# A minibinder on the helical face of a Nitrospirota four helix bundle protein

The binder covered a helical surface of its target, a four helix bundle protein from Nitrospirota. A tyrosine and a glycine lay near the middle of this surface, with arginines to one side and acidic and aliphatic side chains to the other.

Target sequence: MKAITSFEDLDVWIVGRDIRRELYNLAARLPKQEQYVIAQQIRAASISLTSNIAEGYGRFHYKENVQFCRIARGSAYELLDHLITCKDLGYLDDQGHDTLRSKLLRFIQLVNGYIRSIGKSARTDDVKPPLASLPRLTNDD

Starting binder sequence: DREEYRRLRGEFRAEFRAFKALQEKVTSLGPGSPDEDLARLDRYLDRLFDLMMQMIAVAARIEAE

In silico complex, binder last:
């Protein structure tokens, strides 16, 4: 059981990273006419899955962390709709669509569990996860 | 079933747009956002999940035809 020392240790971040990689591969395979709109929207929402988890993790106040988690959940729903569009247009077969959909639904469930864990920590001791404790730099407060 | 799927997806997209609009409001107000708006965000997210599950169930029925 690995201790959490960075957002990179969070299951939700790790799952989001895997999804991001797969969706970048999908976006790269879309026809040239899609590269200006849907492909860029897929890339942006994929980045949002992980960047918002990471940013929330760095916030001093746990309520700010939860708000970033809400943004990540919203991006997952955006991607779910884009996957339907890709299937409708013939860019994904049923198997490819269903596999990515299942991963996004799992991501949503992991975010929900992460939000609950933040709430429990806030009630019992109100401190940040012990962490990358040495953020020498950026100020997140 | 196909008409029901299209109706559910339309509702999902409408709810998502309303969610995004509220999210932008909350983001712009920052930590001072009213608790009521935060609760509304959570209700949108729960509704989006419910709509996605309904769409999956309808799609499964269409494929079983």

Nothing was measured in the lab: both the structures and the effect of each mutation came from computational prediction. Each step mutated the template, meaning the best binder so far, and mutations were carried forward only where stated.

## The acidic patch and the centre of the site

Step 1 combined R9T and V26M in binder helix 1. R9 had formed salt bridges with target D81 and D88, hydrogen-bonded to T85 and the D81 backbone, and rested on I84, while V26 only grazed target Q67. Predicted affinity fell sharply, and the binder could not be placed reliably. Threonine was probably too short to replace arginine, although neither mutation was tested alone.

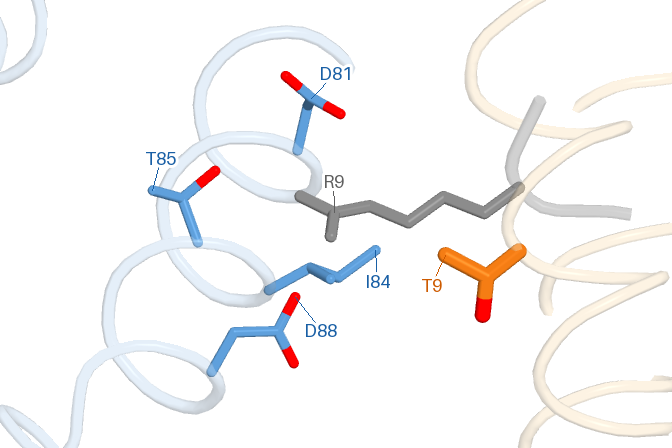
R9T is shown with the old side chain in gray, the new one in orange, and target D81, I84, T85 and D88 in blue. In every panel, a dashed line is a polar contact in that particular model; some don't hold up in repeat predictions, and the text doesn't count them.

Step 2 made D46N and A59T in helix 2, where D46 had brushed target R73 and A59 had no regular partner. The variant ranked far worse. Neither new residue held a contact; binder D42 gained a salt bridge to target R73, and binder F16 left target G74. These small changes did not readily explain so large a drop.

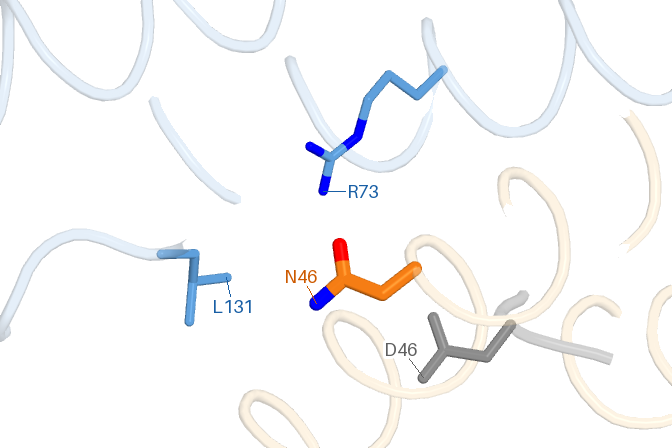
D46N is shown with target R73 and L131.

In step 3, L48W and I56E replaced helix 2 residues that had lain against target Y77 and R101, respectively. A large fall in predicted affinity followed, with no dependable binding mode. Crowding by tryptophan or the loss of isoleucine's nonpolar surface could have been responsible.

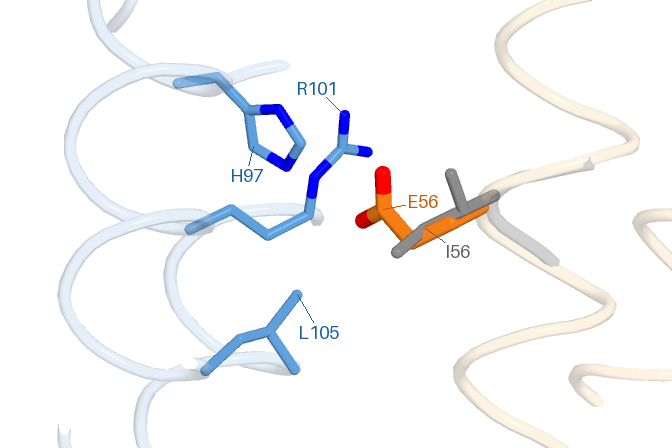
I56E is laid onto the template's pose beside target H97, R101 and L105.

Step 4 introduced R9Y, removing the arginine that bridged target D81 and D88. Predicted affinity was essentially unchanged, and the template kept R9. Y9 hydrogen-bonded to target D81 and packed against D81 and I84, while binder M52 picked up target L105. A large polar side chain could apparently serve here without a positive charge.

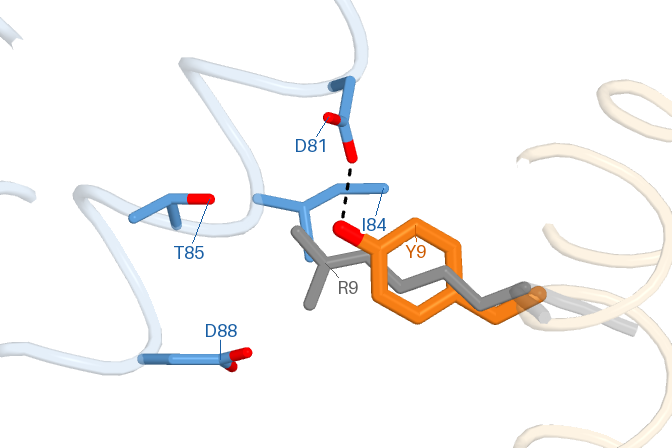
R9Y is shown with target D81, I84, T85 and D88.

Step 5 paired F12R with Q23W in helix 1, where F12 had touched target Y77 and Q23 target I71. This design ranked far below the template, and its placement was uncertain. Trading a central aromatic ring for a charge may have hurt, as may the bulk of tryptophan.

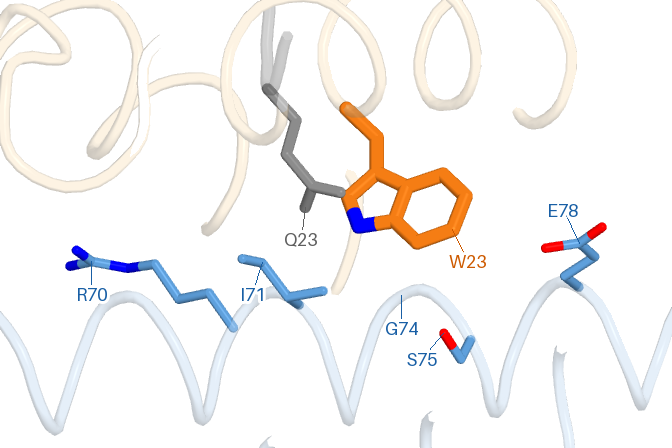
Q23W is shown with target R70, I71, G74, S75 and E78.

Step 6 tried Q23A and L45Q. Q23 had met target I71, while L45 in helix 2 spanned target R70, R73 and Y77. Predicted affinity fell. A23 made no lasting contact, and Q45 lost target R70 but kept Y77 and R73, hydrogen-bonding to the latter. Helix 1 contacts also rearranged, with binder R9 losing its polar bonds to target D81 and T85. Reduced packing at either mutated position was a plausible cause.

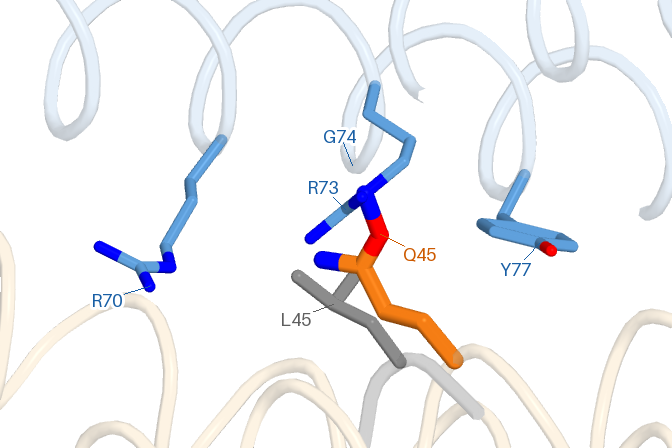
L45Q is shown with target R70, R73, G74 and Y77.

## Packing around target R101 and Y77

Step 7 used I56W to enlarge the helix 2 residue that leaned on target R101. The result ranked far worse and had no well-defined position on the target. There may have been room for a compact branched side chain but not for an indole ring.

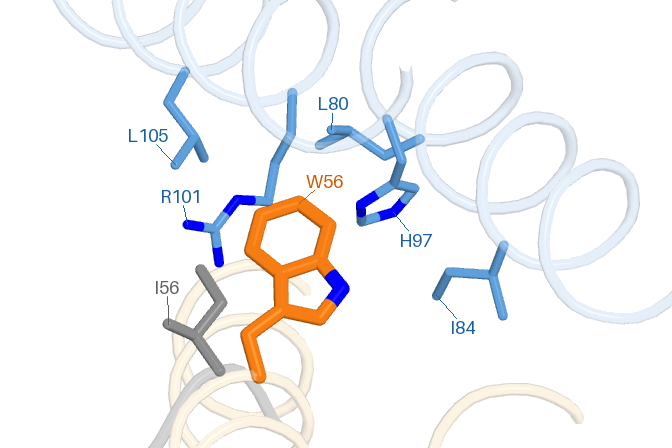
I56W is shown with target L80, I84, H97, R101 and L105.

In step 8, F16N removed a helix 1 ring that had stretched across target G74, Y77 and E78. The variant ranked worse. Of those partners, N16 retained only Y77, and new contacts from binder F12 to target D81 and binder Q23 to target Q67 did not make up the difference. Glycine leaves a hollow on a helix surface, which phenylalanine probably filled better than asparagine.

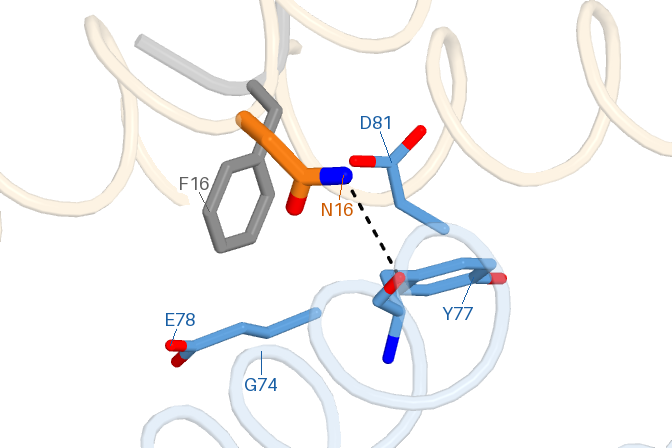
F16N is shown with target G74, Y77, E78 and D81.

Step 9, L48T, changed a helix 2 leucine whose only partner was target Y77. Predicted affinity fell steeply, and no convincing complex emerged. Threonine is shorter, more polar and less suited to helices, so it may have weakened both this contact and the helix presenting it.

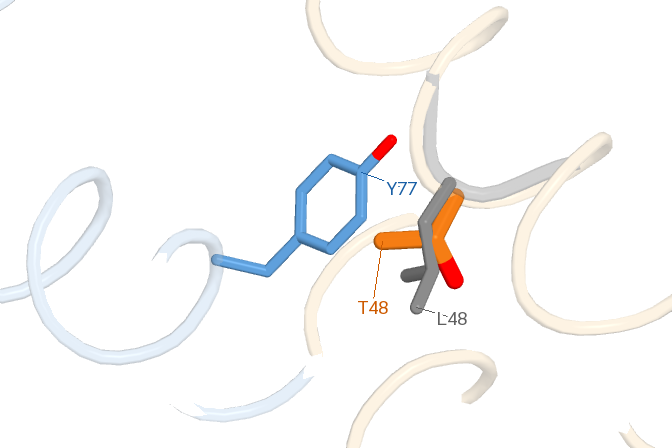
L48T is laid onto the template's pose beside target Y77.

Step 10 joined F16S to F49L. F16 had covered target G74, Y77 and E78, and F49 in helix 2 had made a backbone hydrogen bond to target Y77. The pair ranked much worse, leaving the binding geometry unresolved. Losing the ring at position 16 was a likely contributor given step 8, but the share of F49L remained unknown.

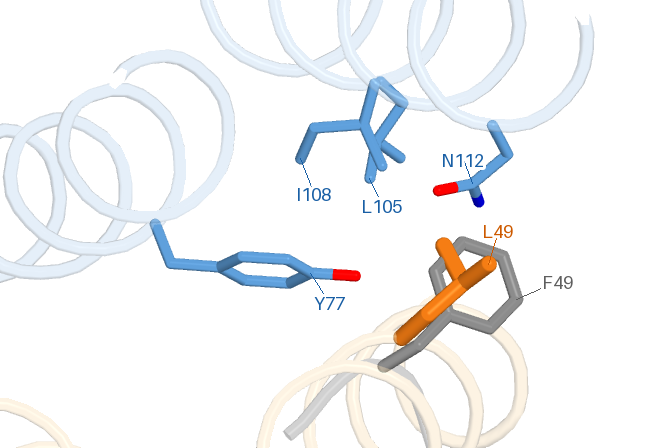
F49L is shown with target Y77, L105, I108 and N112.

Step 11 made F16A alone, trimming the side chain over target G74, Y77 and E78 to a methyl group. Predicted affinity fell a long way, and the binder found no reliable pose. Because alanine favors helices, missing interface packing seemed a likelier cause than a damaged helix.

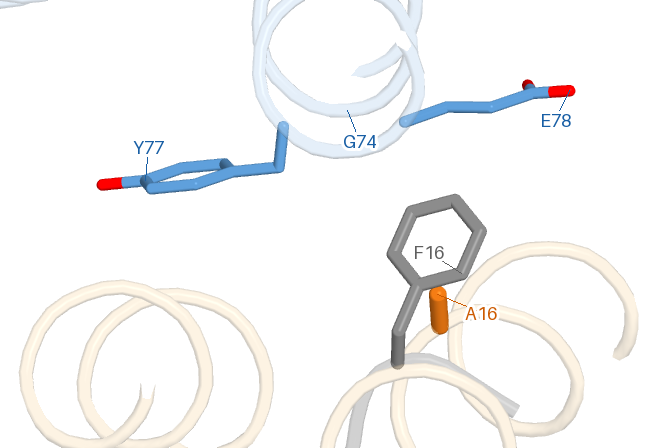
F16A is shown with target G74, Y77 and E78.

## The charged edges of the site

Step 12 placed A59D late in helix 2, where alanine had made no consistent target contact. Predicted affinity rose, and the mutation entered the template. D59 formed a salt bridge with target R101 despite lying near the like-charged D98, and binder F49 gained packing against target I108. The added attraction presumably outweighed the repulsion.

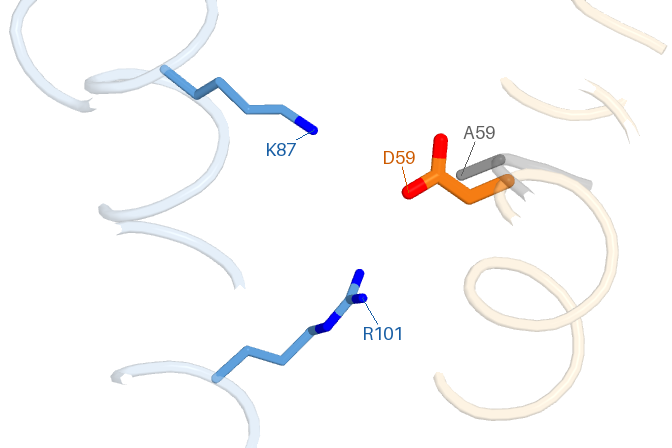
A59D is shown with target K87 and R101.

In step 13, D42Q neutralized the helix 2 aspartate that had paired with target R70. The variant ranked far worse and could not be positioned with confidence. Glutamine can hydrogen-bond but cannot form a salt bridge, which suggested that charge mattered beside the target's arginines.

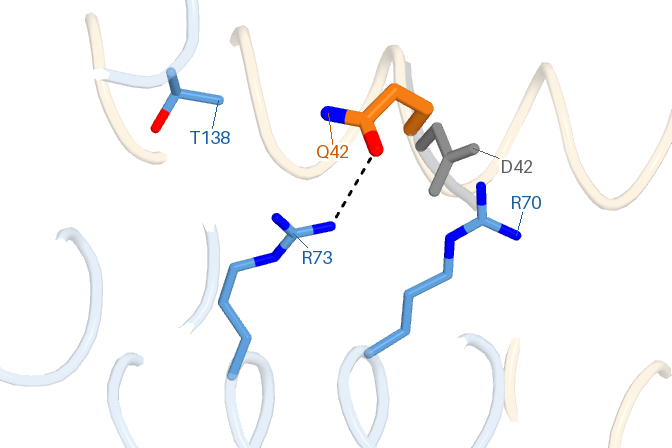
D42Q is shown with target R70, R73 and T138.

Step 14 combined R9F and F16H, altering the residues that had bridged target D81 and D88 and covered target G74, Y77 and E78. There was a large fall in predicted affinity. F9 lay on target D81 and I84 without polar bonds, and H16 kept target Y77 and E78 but not G74. Binder K20 gained a salt bridge to target E78. Unlike the tolerated tyrosine, F9 had no hydroxyl to offer the acidic patch, though uncovering target G74 could equally have mattered.

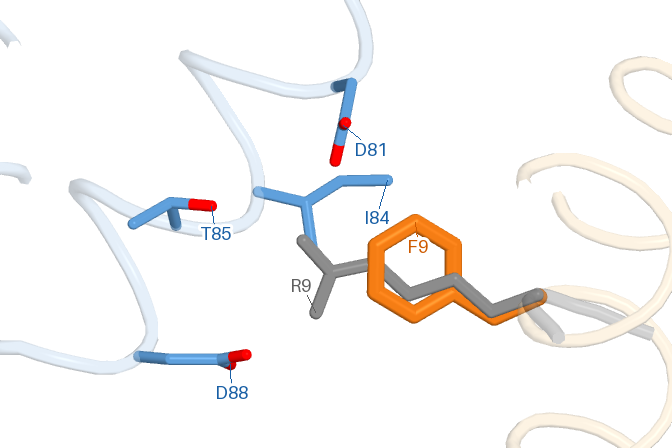
R9F is shown with target D81, I84, T85 and D88.

Step 15 reversed a charge near the end of helix 2 with E63R. The glutamate had no stable contact in the template, although it had sat near target D94 in the starting design. This variant ranked better and became the template. R63 formed salt bridges with target D94 and D98, which probably offset its closeness to target K87 and R101. Meanwhile, binder D59 lost its contacts with target R101 and D98, and binder F49 left target I108.

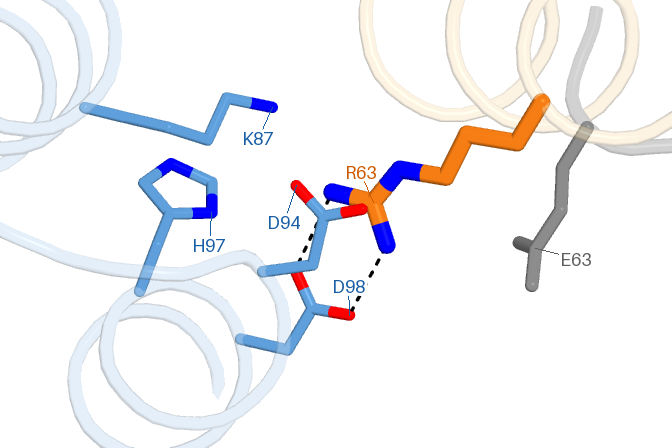
E63R is shown with target K87, D94, H97 and D98.

Step 16 brought L41S and R63Y to opposite ends of helix 2. L41 had rested against target R70, and R63 had bridged target D94 and D98. Predicted affinity fell markedly. S41 scarcely reached target R70, and Y63 had no steady partner. Binder D59 regained target R101, but binder F16 and D46 lost target G74 and R73, respectively. Either mutation could have loosened its end of the helix.

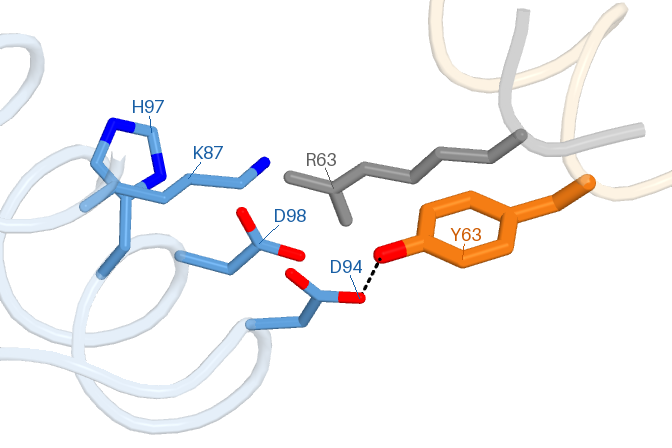
R63Y is shown with target K87, D94, H97 and D98.

## The flanks of the central contact

Step 17 made Y44M at a helix 2 position that had not engaged the target. The ranking stayed about level, so the template retained Y44. M44 also remained out of contact, although binder L38 now touched target R70. Position 44 appeared to contribute little to the interface.

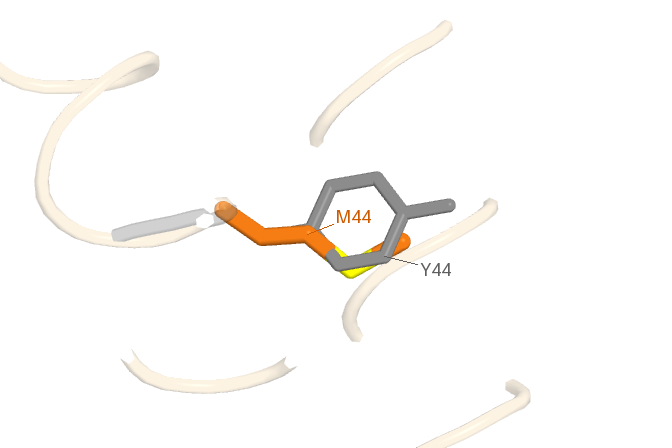
Y44M is shown with no target residue near enough to draw.

Step 18 paired E15T in helix 1 with F49W in helix 2. E15 had lacked a target partner, and F49 had offered only its backbone hydrogen bond to target Y77. Predicted affinity rose, and both mutations were carried forward. T15 made no steady contact, whereas W49 kept the hydrogen bond and packed against target Y77, L105, I108 and Q109. The larger ring's reach across this mostly nonpolar patch was a plausible explanation, but no variant separated the two mutations.

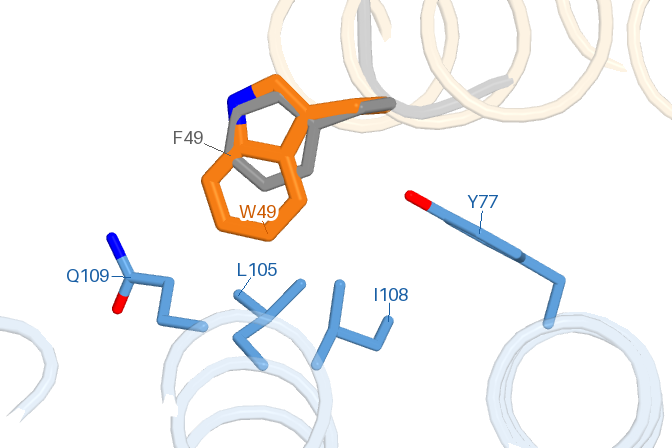
F49W is shown with target Y77, L105, I108 and Q109.

In step 19, F19P replaced a helix 1 ring that had lain over target G74. The design ranked far worse. P19 held no contact and the binder shifted, with F16 leaving target G74, Q23 leaving target I71, and P31 meeting target E64. Proline lacks the backbone amide hydrogen that helices rely on, so it probably distorted helix 1 as well as removing the ring.

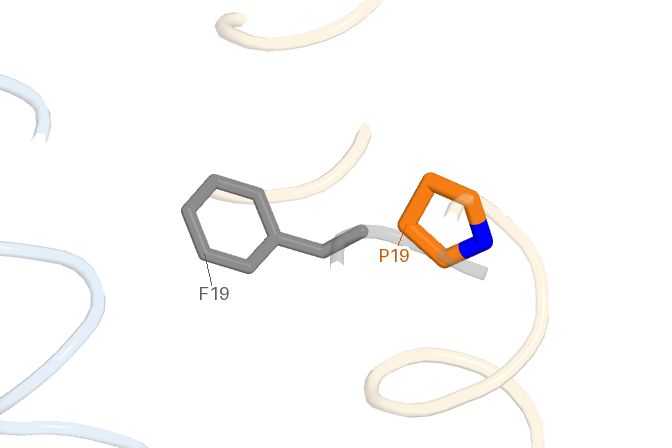
F19P is shown with the old binder laid onto the new pose and no target residue near enough to draw.

## The interface as a whole

The best design was the template from step 18, carrying E15T, F49W, A59D and E63R. It ranked far better than the start, and its interface was predicted with confidence. In that complex, binder D59 paired with target K87, and binder D46 with target R73.

Final binder sequence: DREEYRRLRGEFRATFRAFKALQEKVTSLGPGSPDEDLARLDRYLDRLWDLMMQMIAVDARIRAE

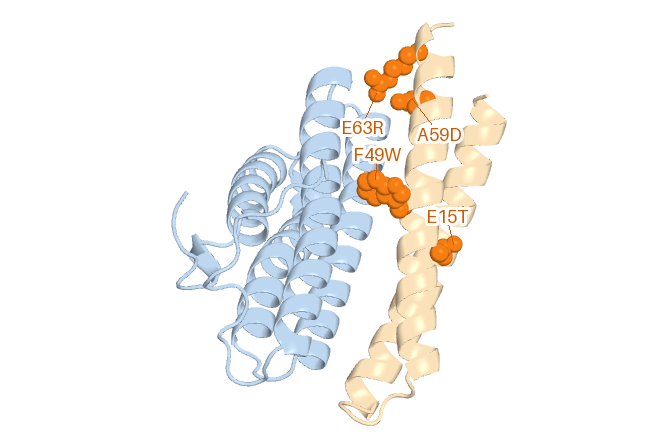
The final complex is shown with the target in pale blue, the binder in pale orange, and side chains that differ from the start as orange spheres.

The predictions favored a nonpolar centre around target G74 and Y77, supplied by binder F12, F16, F19, L45 and L48, with the clearest evidence for phenylalanine at 16 and leucine at 48. In the best design, binder W49 extended this surface toward target L105 and I108, while position 56 kept a compact isoleucine.

Around that centre, the predictions favored complementary charges: acids at binder 42 for target R70 and at binder 59 near target K87 and R101, and arginine at binder 63 for target D94 and D98. Binder position 9 accepted arginine or tyrosine, both able to pack and hydrogen-bond at target D81. The changes to avoid, judged by predicted affinity, were small or polar residues at 16 and 48, tryptophan at 56, loss of the charge at 42, and proline within helix 1.